# Fitting a minibinder to human mRNA turnover protein 4 homolog

The binder covered a surface of human mRNA turnover protein 4 homolog where helices presented hydrophobic side chains among lysines and arginines, beside a polar, partly acidic loop. All structures and binding effects here were computed, and none was tested experimentally.

Target sequence: MPKSKRDKKVSLTKTAKKGLELKQNLIEELRKCVDTYKYLFIFSVANMRNSKLKDIRNAWKHSRMFFGKNKVMMVALGRSPSDEYKDNLHQVSKRLRGEVGLLFTNRTKEEVNEWFTKYTEMDYARAGNKAAFTVSLDPGPLEQFPHSMEPQLRQLGLPTALKRGVVTLLSDYEVCKEGDVLTPEQARVLKLFGYEMAEFKVTIKYMWDSQSGRFQQMGDDLPESASESTEESDSEDDD

Starting binder, 68 residues: GIAAQLRGYSPRERRIILRARYRQLRRRYRRLYRRFMRNAARGNDDDDDLDLEVLAVMLMAQMVARAQ

Modelled complex:
Amino acid sequence: MPKSKRDKKVSLTKTAKKGLELKQNLIEELRKCVDTYKYLFIFSVANMRNSKLKDIRNAWKHSRMFFGKNKVMMVALGRSPSDEYKDNLHQVSKRLRGEVGLLFTNRTKEEVNEWFTKYTEMDYARAGNKAAFTVSLDPGPLEQFPHSMEPQLRQLGLPTALKRGVVTLLSDYEVCKEGDVLTPEQARVLKLFGYEMAEFKVTIKYMWDSQSGRFQQMGDDLPESASESTEESDSEDDD
Amino acid sequence: GIAAQLRGYSPRERRIILRARYRQLRRRYRRLYRRFMRNAARGNDDDDDLDLEVLAVMLMAQMVARAQ
């Protein structure tokens, strides 16, 4: 039976209520994490890859990471001192701009910073990424490719031919210049030749302490174990 | 927080203030929720700002209720 106008309105309101409920559930999960964990960190992500973030979640099973949905996270934590869930959480909300997320954990700031400073993953750039450096190929045989791949290489734009059954690049070929926005073809060529130029990196920017309510920027507070330099920071901050 | 906003008031004054604020937030929530439902029934279901305002007022009302 075709839907009546009344049935269509009921279906539309059920869908809208489900959307509201999903946002409410996320807010409740965030607030539970605020009540459960000692520390909340704000991190930024360069060259975001969902699979890499999933790998980090698996490595940090006793912690919770949230990425995306910045406006929902702002409502959960509160936007001002008058509506914040815990002291100084409005300072966290002010930093939820761009490609950022939240990490709730009981691990110390030294453990967190050390782990994420060491954790980087190179990957192949995607169409739409900017090339990190110029790549040019010299003419000559391309013995890494079977002869059956020559048509695909030509379709990608490479000036190739088969010479004595061997795929051969006939002339200098510039795949990309530093700063170019990569086309799908350029990204594919870079991958075929093994040029990884996208670095997945998570940088810890800020920390909030649930016991004290202290909010601080990472990197301005040089932990004693992480810095042996004389610049205690020109600053002072010690808590 | 709400405790800081009430510093300097007596316990009786705090109860009066919190009851009034709760009633105001409940009225605002009901108006926003009716608007949300009206927009949804008309197929205007992509206003994330209204969704978040509904939830923010609900959360504030819950906070005030717990302080009572």
């Amino acid at each position: 039976m075709p839907k009546s106008k009344r049935d269509k309105k009921v279906s539309l309101t059920k869908t809208a209520k489900k959307g509201l409920e999903l946002k409410q559930n996320l807010i409740e999960e965030l607030r539970k994490c605020v009540d459960t964990y000692k520390y909340l960190f704000i991190f930024s992500v360069a060259n975001m890859r969902n699979s890499k973030l999933k790998d980090i979640r698996n490595a940090w099973k006793h912690s919770r990471m949230f990425f995306g949905k910045n406006k929902v996270m702002m409502v959960a934590l509160g936007r001002s001192p008058s509506d914040e869930y815990k002291d100084n959480l409005h300072q966290v909300s002010k930093r939820l701009r761009g490609e950022v997320g939240l990490l709730f954990t009981n691990r110390t700031k030294e453990e967190v910073n050390e782990w994420f400073t060491k954790y980087t993953e190179m990957d192949y750039a995607r169409a739409g990424n900017k090339a990190a450096f110029t790549v040019s190929l010299d003419p000559g045989p391309l013995e890494q490719f079977p002869h059956s791949m020559e048509p695909q290489l030509r379709q990608l734009g490479l000036p190739t031919a088969l010479k004595r059954g061997v795929v051969t690049l006939l002339s200098d070929y510039e795949v990309c210049k530093e700063g170019d926005v990569l086309t799908p073809e350029q990204a594919r060529v870079l991958k075929l030749f093994g040029y990884e130029m996208a670095e997945f990196k998570v940088t810890i920017k800020y920390m909030w302490d649930s016991q004290s309510g202290r909010f601080q920027q990472m990197g301005d507070d040089l932990p004693e174990s992480a810095s042996e330099s004389t610049e205690e920071s020109d600053s002072e901050d010690d808590d | 927080g709400i405790a800081a906003q009430l510093r300097g008031y007596s316990p009786r004054e705090r109860r009066i203030i919190l009851r009034a604020r709760y009633r105001q937030l409940r009225r605002r929530y009901r108006r926003l929720y009716r608007r949300f439902m009206r927009n949804a029934a008309r197929g205007n279901d992509d206003d994330d700002d209204l969704d978040l305002e509904v939830l923010a007022v609900m959360l504030m009302a819950q906070m005030v209720a717990r302080a009572q």

In the starting model, binder F36, M37 and A40 in helix 2 lay against target T13, A16, K17 and L20. From binder helix 3, L52 met target K71, V72 and V75, while binder L55, M58 and L59 covered the target stretch from L20 to R31. Binder D48 and D51 formed salt bridges with target K23, and binder D49 with target K71.

## 1. A41→S and D51→I

With A41→S in helix 2 and D51→I in helix 3, the variant came out behind the start in the prediction. Isoleucine still touched target K23 but lost the aspartate's salt bridge and its contact with target L20. Binder D48 also lost its bridge to that lysine, while the new serine settled against target K9. Lost charge pairing was a plausible cause, although neither change was tested alone.

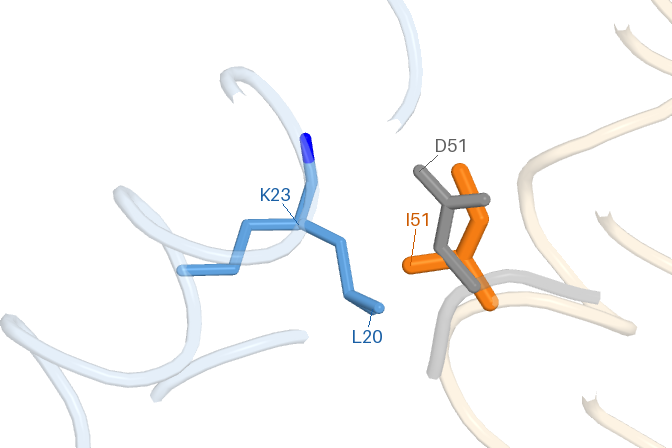
D51→I beside target L20 and K23, with the old side chain gray, the new one orange and target residues blue. Throughout, dashed lines are the polar contacts of just the one model drawn; the text goes by what most predictions agree on, which may be fewer bonds.

## 2. Q5→L

Q5→L in helix 1 left predicted affinity about the same. Leucine rested against target S82, which glutamine had only grazed, and the binder's N-terminus gained hydrogen bonds to the target loop. Contacts with target T13 and Q24 were lost elsewhere, perhaps offsetting those gains. The start remained the working design.

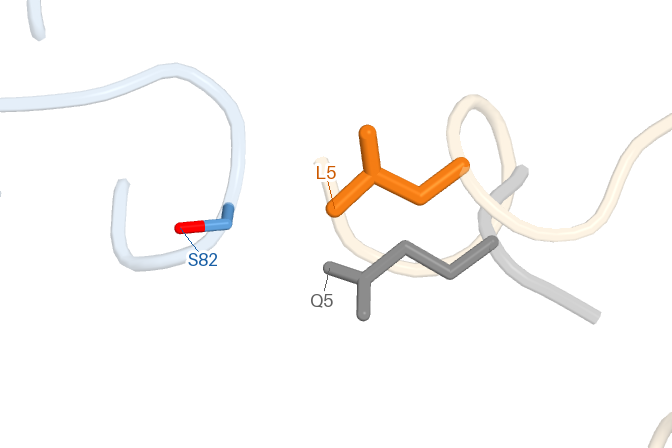
Q5→L with target S82.

## 3. G1→T, A4→R and R42→N

Together, G1→T, A4→R and R42→N came out level in the prediction and were not kept. The N-terminal threonine retained glycine's backbone hydrogen bond to target P81 and added contacts with E84, K86 and D87. Binder R4 brushed the same loop, while position 42 had no lasting contact before or after. The added contacts did not explain the flat result.

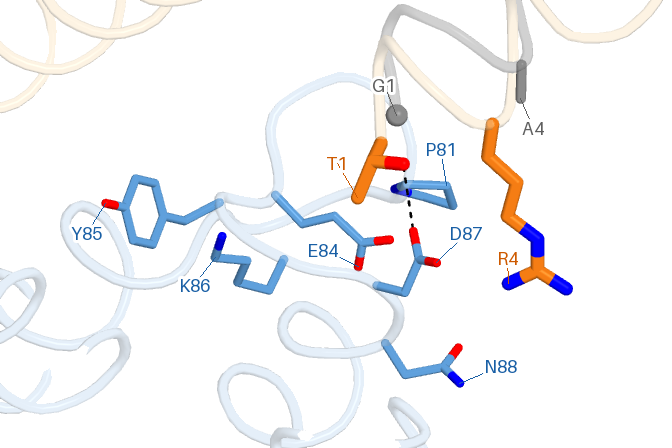
G1→T and A4→R with target P81, E84, Y85, K86, D87 and N88.

## 4. A4→R and D48→P

Predicted affinity increased with A4→R and D48→P, and this became the working design. In helix 1, arginine formed a salt bridge with target D87, where alanine had made no steady contact. Proline gave up the bridge to target K23, but may have stiffened the binder loop leading into helix 3. Either change could have contributed, though A4→R had also been in the level third variant.

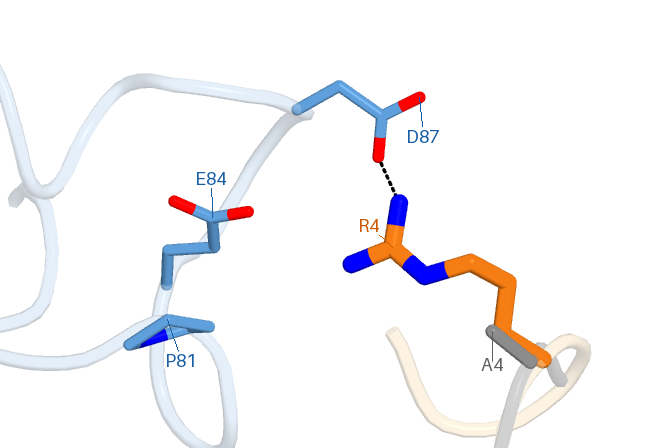
A4→R with target P81, E84 and D87.

## 5. Q5→Y, A40→I and G43→F

The modelled interface deteriorated sharply with Q5→Y, A40→I and G43→F. Previously, binder A40 had sat against target T13, while binder Q5 and loop residue G43 skimmed target S82 and L12, respectively. The variant could not be placed reliably. Added bulk or the loss of a flexible glycine might have been responsible, but there were no dependable new contacts to judge from.

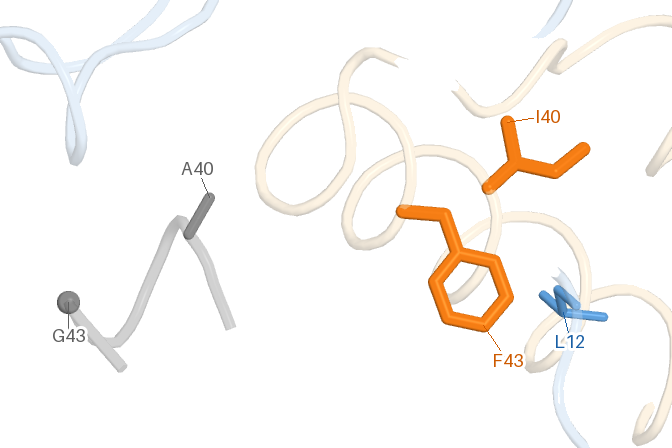
A40→I and G43→F with target L12, the old binder laid onto the new pose.

## 6. L52→F and M58→Y

L52→F and M58→Y, both in helix 3, put the variant far behind in the prediction. Phenylalanine kept leucine's target neighbors K71, V72 and V75 and also reached K23, while tyrosine largely lost methionine's contact with target Q24. Binder D49 and D51 no longer packed against their lysine partners. The ring at 52 may have crowded this patch, though its effect could not be separated from that of Y58.

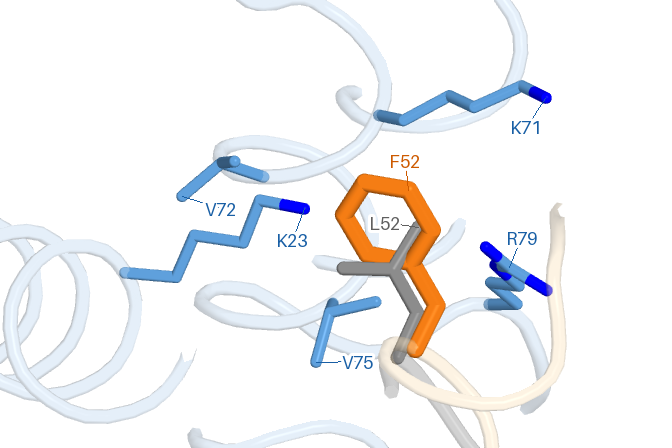
L52→F with target K23, K71, V72, V75 and R79.

## 7. A40→Y, L52→Y and M60→N

Combining A40→Y, L52→Y and M60→N greatly decreased predicted affinity. Binder Y52 touched the same target residues as phenylalanine had. Position 40 shifted from target T13 to L12, T15 and A16, and position 60 stayed against target D83. Binder M37 and L55 lost contact with target K17 and Q24, respectively, suggesting that the larger rings disturbed how the helices sat.

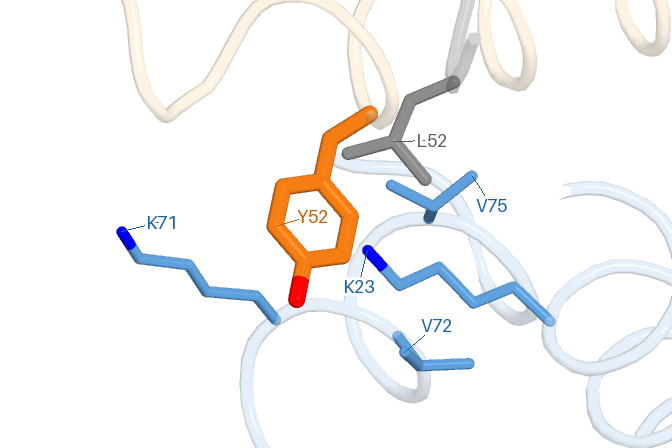
L52→Y with target K23, K71, V72 and V75.

## 8. V54→Q, L55→N and A56→W

The helix 3 variant carrying V54→Q, L55→N and A56→W fell far behind in the prediction, with no trustworthy binding arrangement. Binder L55 had nestled among target L20, K23, Q24 and I27, while its two neighbors touched the target only lightly. Putting a small polar amide in place of that leucine probably sacrificed hydrophobic packing, but the other changes could also have mattered.

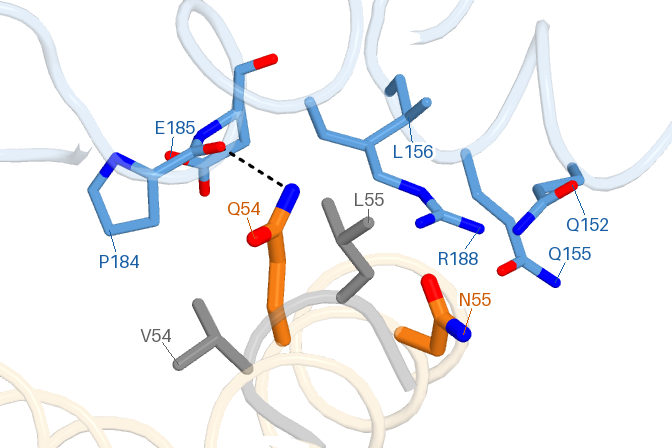
L55→N and V54→Q with target Q152, Q155, L156, P184, E185 and R188, the old binder laid onto the new pose.

## 9. L55→I and A56→Y

Predicted affinity held steady with L55→I and A56→Y, so the fourth variant remained the working design. Isoleucine preserved most of leucine's contacts, but both it and binder L59 lost target I27. Where alanine had skimmed target V75 and R79, tyrosine lay against D83 and hydrogen-bonded to it. The gain and loss may have balanced.

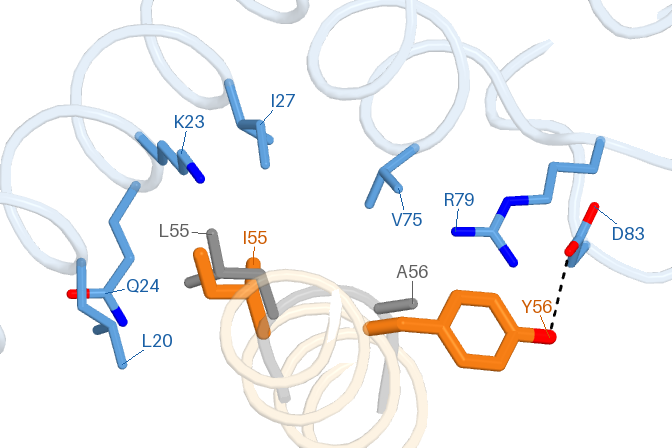
L55→I and A56→Y with target L20, K23, Q24, I27, V75, R79 and D83.

## 10. G1→T, Q5→L and M63→Q

With G1→T, Q5→L and M63→Q, the modelled interface improved slightly, and all were carried forward. Glycine had only grazed target D87. Threonine hydrogen-bonded to it, lay against target E84 and K86, and restored the backbone bond to P81. Binder L5 and Q63 made only glancing contacts. Threonine was the most visible contributor, yet similar contacts had brought no net gain in the third variant.

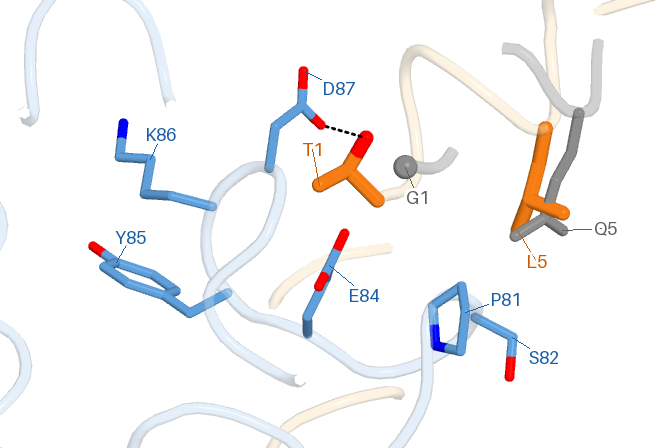
G1→T and Q5→L with target P81, S82, E84, Y85, K86 and D87.

## 11. I16→R

I16→R in helix 2 came out slightly ahead in the prediction and joined the working design. Neither side chain had a lasting contact with the target. Elsewhere, binder T1 gained a backbone hydrogen bond to target D87, and binder Q63 bonded to the backbone of target E84. The benefit was presumably indirect, by a route the contacts did not reveal.

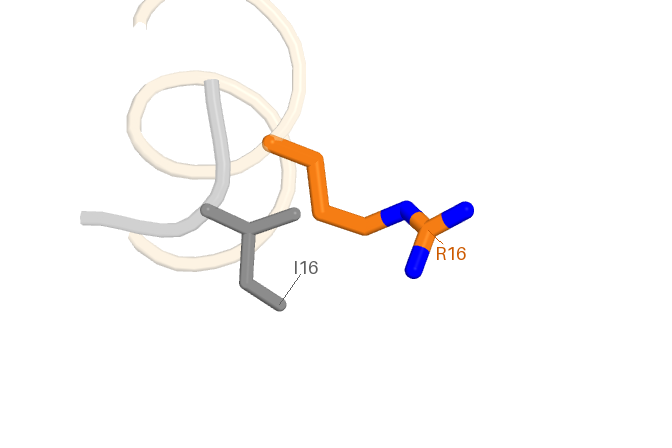
I16→R, with no target residue close enough to draw.

## 12. T1→R and D51→F

After T1→R and D51→F, predicted affinity decreased steeply, and the binder's placement became uncertain. The changes removed both the threonine that held the target loop and the aspartate paired with target K23. Either loss could have mattered, and the result echoed the earlier setback with a hydrophobic residue at 51.

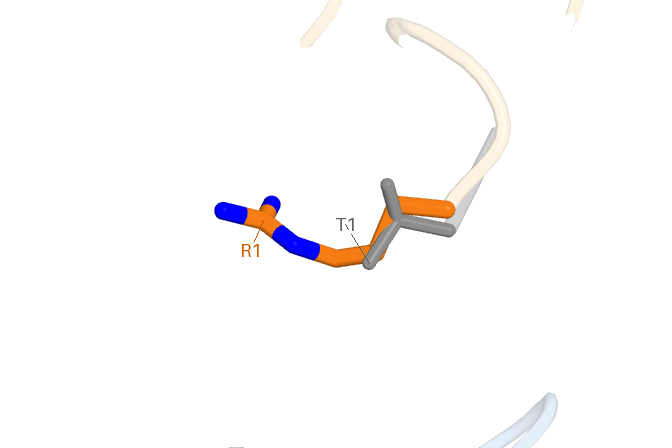
T1→R, the old binder laid onto the new pose, with no target residue close enough to draw.

## 13. I2→L, V57→T and M60→Q

I2→L, V57→T and M60→Q made little difference to predicted affinity and were not kept. Glutamine preserved methionine's contact with target D83 and added a hydrogen bond, while binder T1 lost its backbone bond to target D87. Position 2 still only brushed target P81 and S82, and position 57 stayed off the interface, which may explain their tolerance.

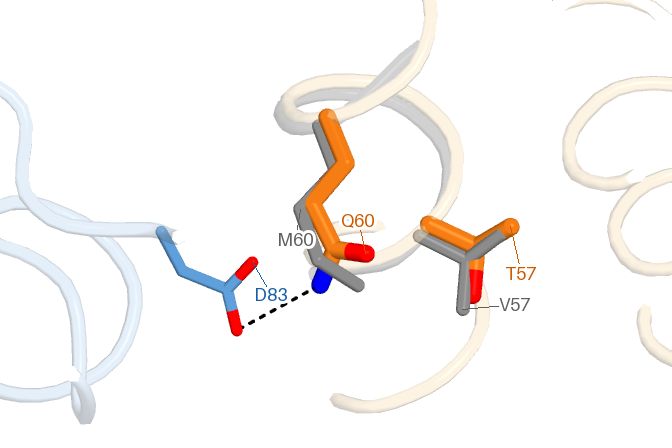
M60→Q and V57→T with target D83.

## 14. R4→Y

R4→Y finished level with the working design in the prediction and was not adopted. By then, binder R4 only skimmed target D87 and N88, and tyrosine likewise just reached D87. This suggested that the earlier salt bridge was not essential in this background.

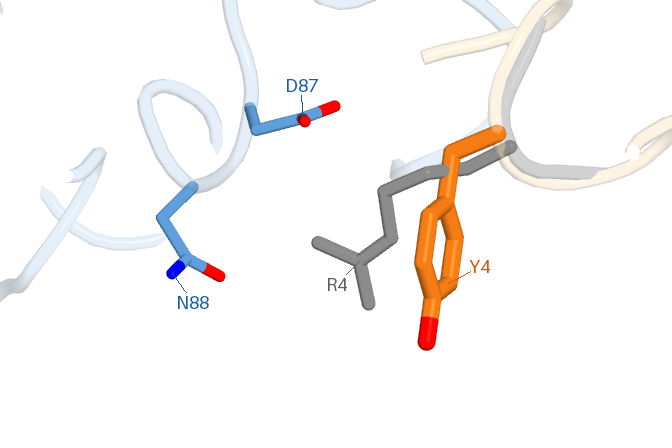
R4→Y with target D87 and N88.

## The final design and what the target wants

The eleventh variant was the best overall, far ahead of the start in the prediction and with a confidently modelled interface. It carried G1→T, A4→R, Q5→L, I16→R, D48→P and M63→Q.

Final sequence: TIARLLRGYSPRERRRILRARYRQLRRRYRRLYRRFMRNAARGNDDDPDLDLEVLAVMLMAQQVARAQ

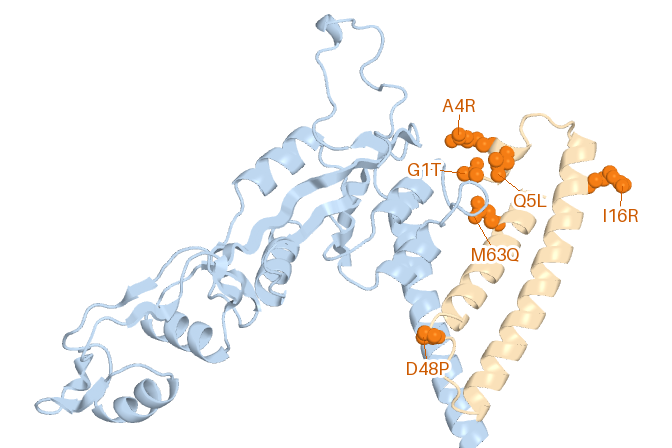
The final complex, with the target pale blue, the binder pale orange and side chains that differ from the start as orange spheres.

The predictions favored keeping the binder's hydrophobic face against the target helices: F36, M37 and A40 in helix 2, and L52, L55, M58 and L59 in helix 3. Acidic residues bordered it, with binder D49, D51 and E53 pairing with target K71, K23 and R79, respectively. At the target loop, the favored design offered hydrogen bonds from T1 and Q63 and packing from L5 and M60.

The predictions argued against aromatic rings at binder positions 52 and 58, bulk at 40, a small polar residue at 55, and hydrophobic replacements for D51. Each warning came from combined changes, so none was established alone. Overall, they favored preserving the central packing and refining its edges.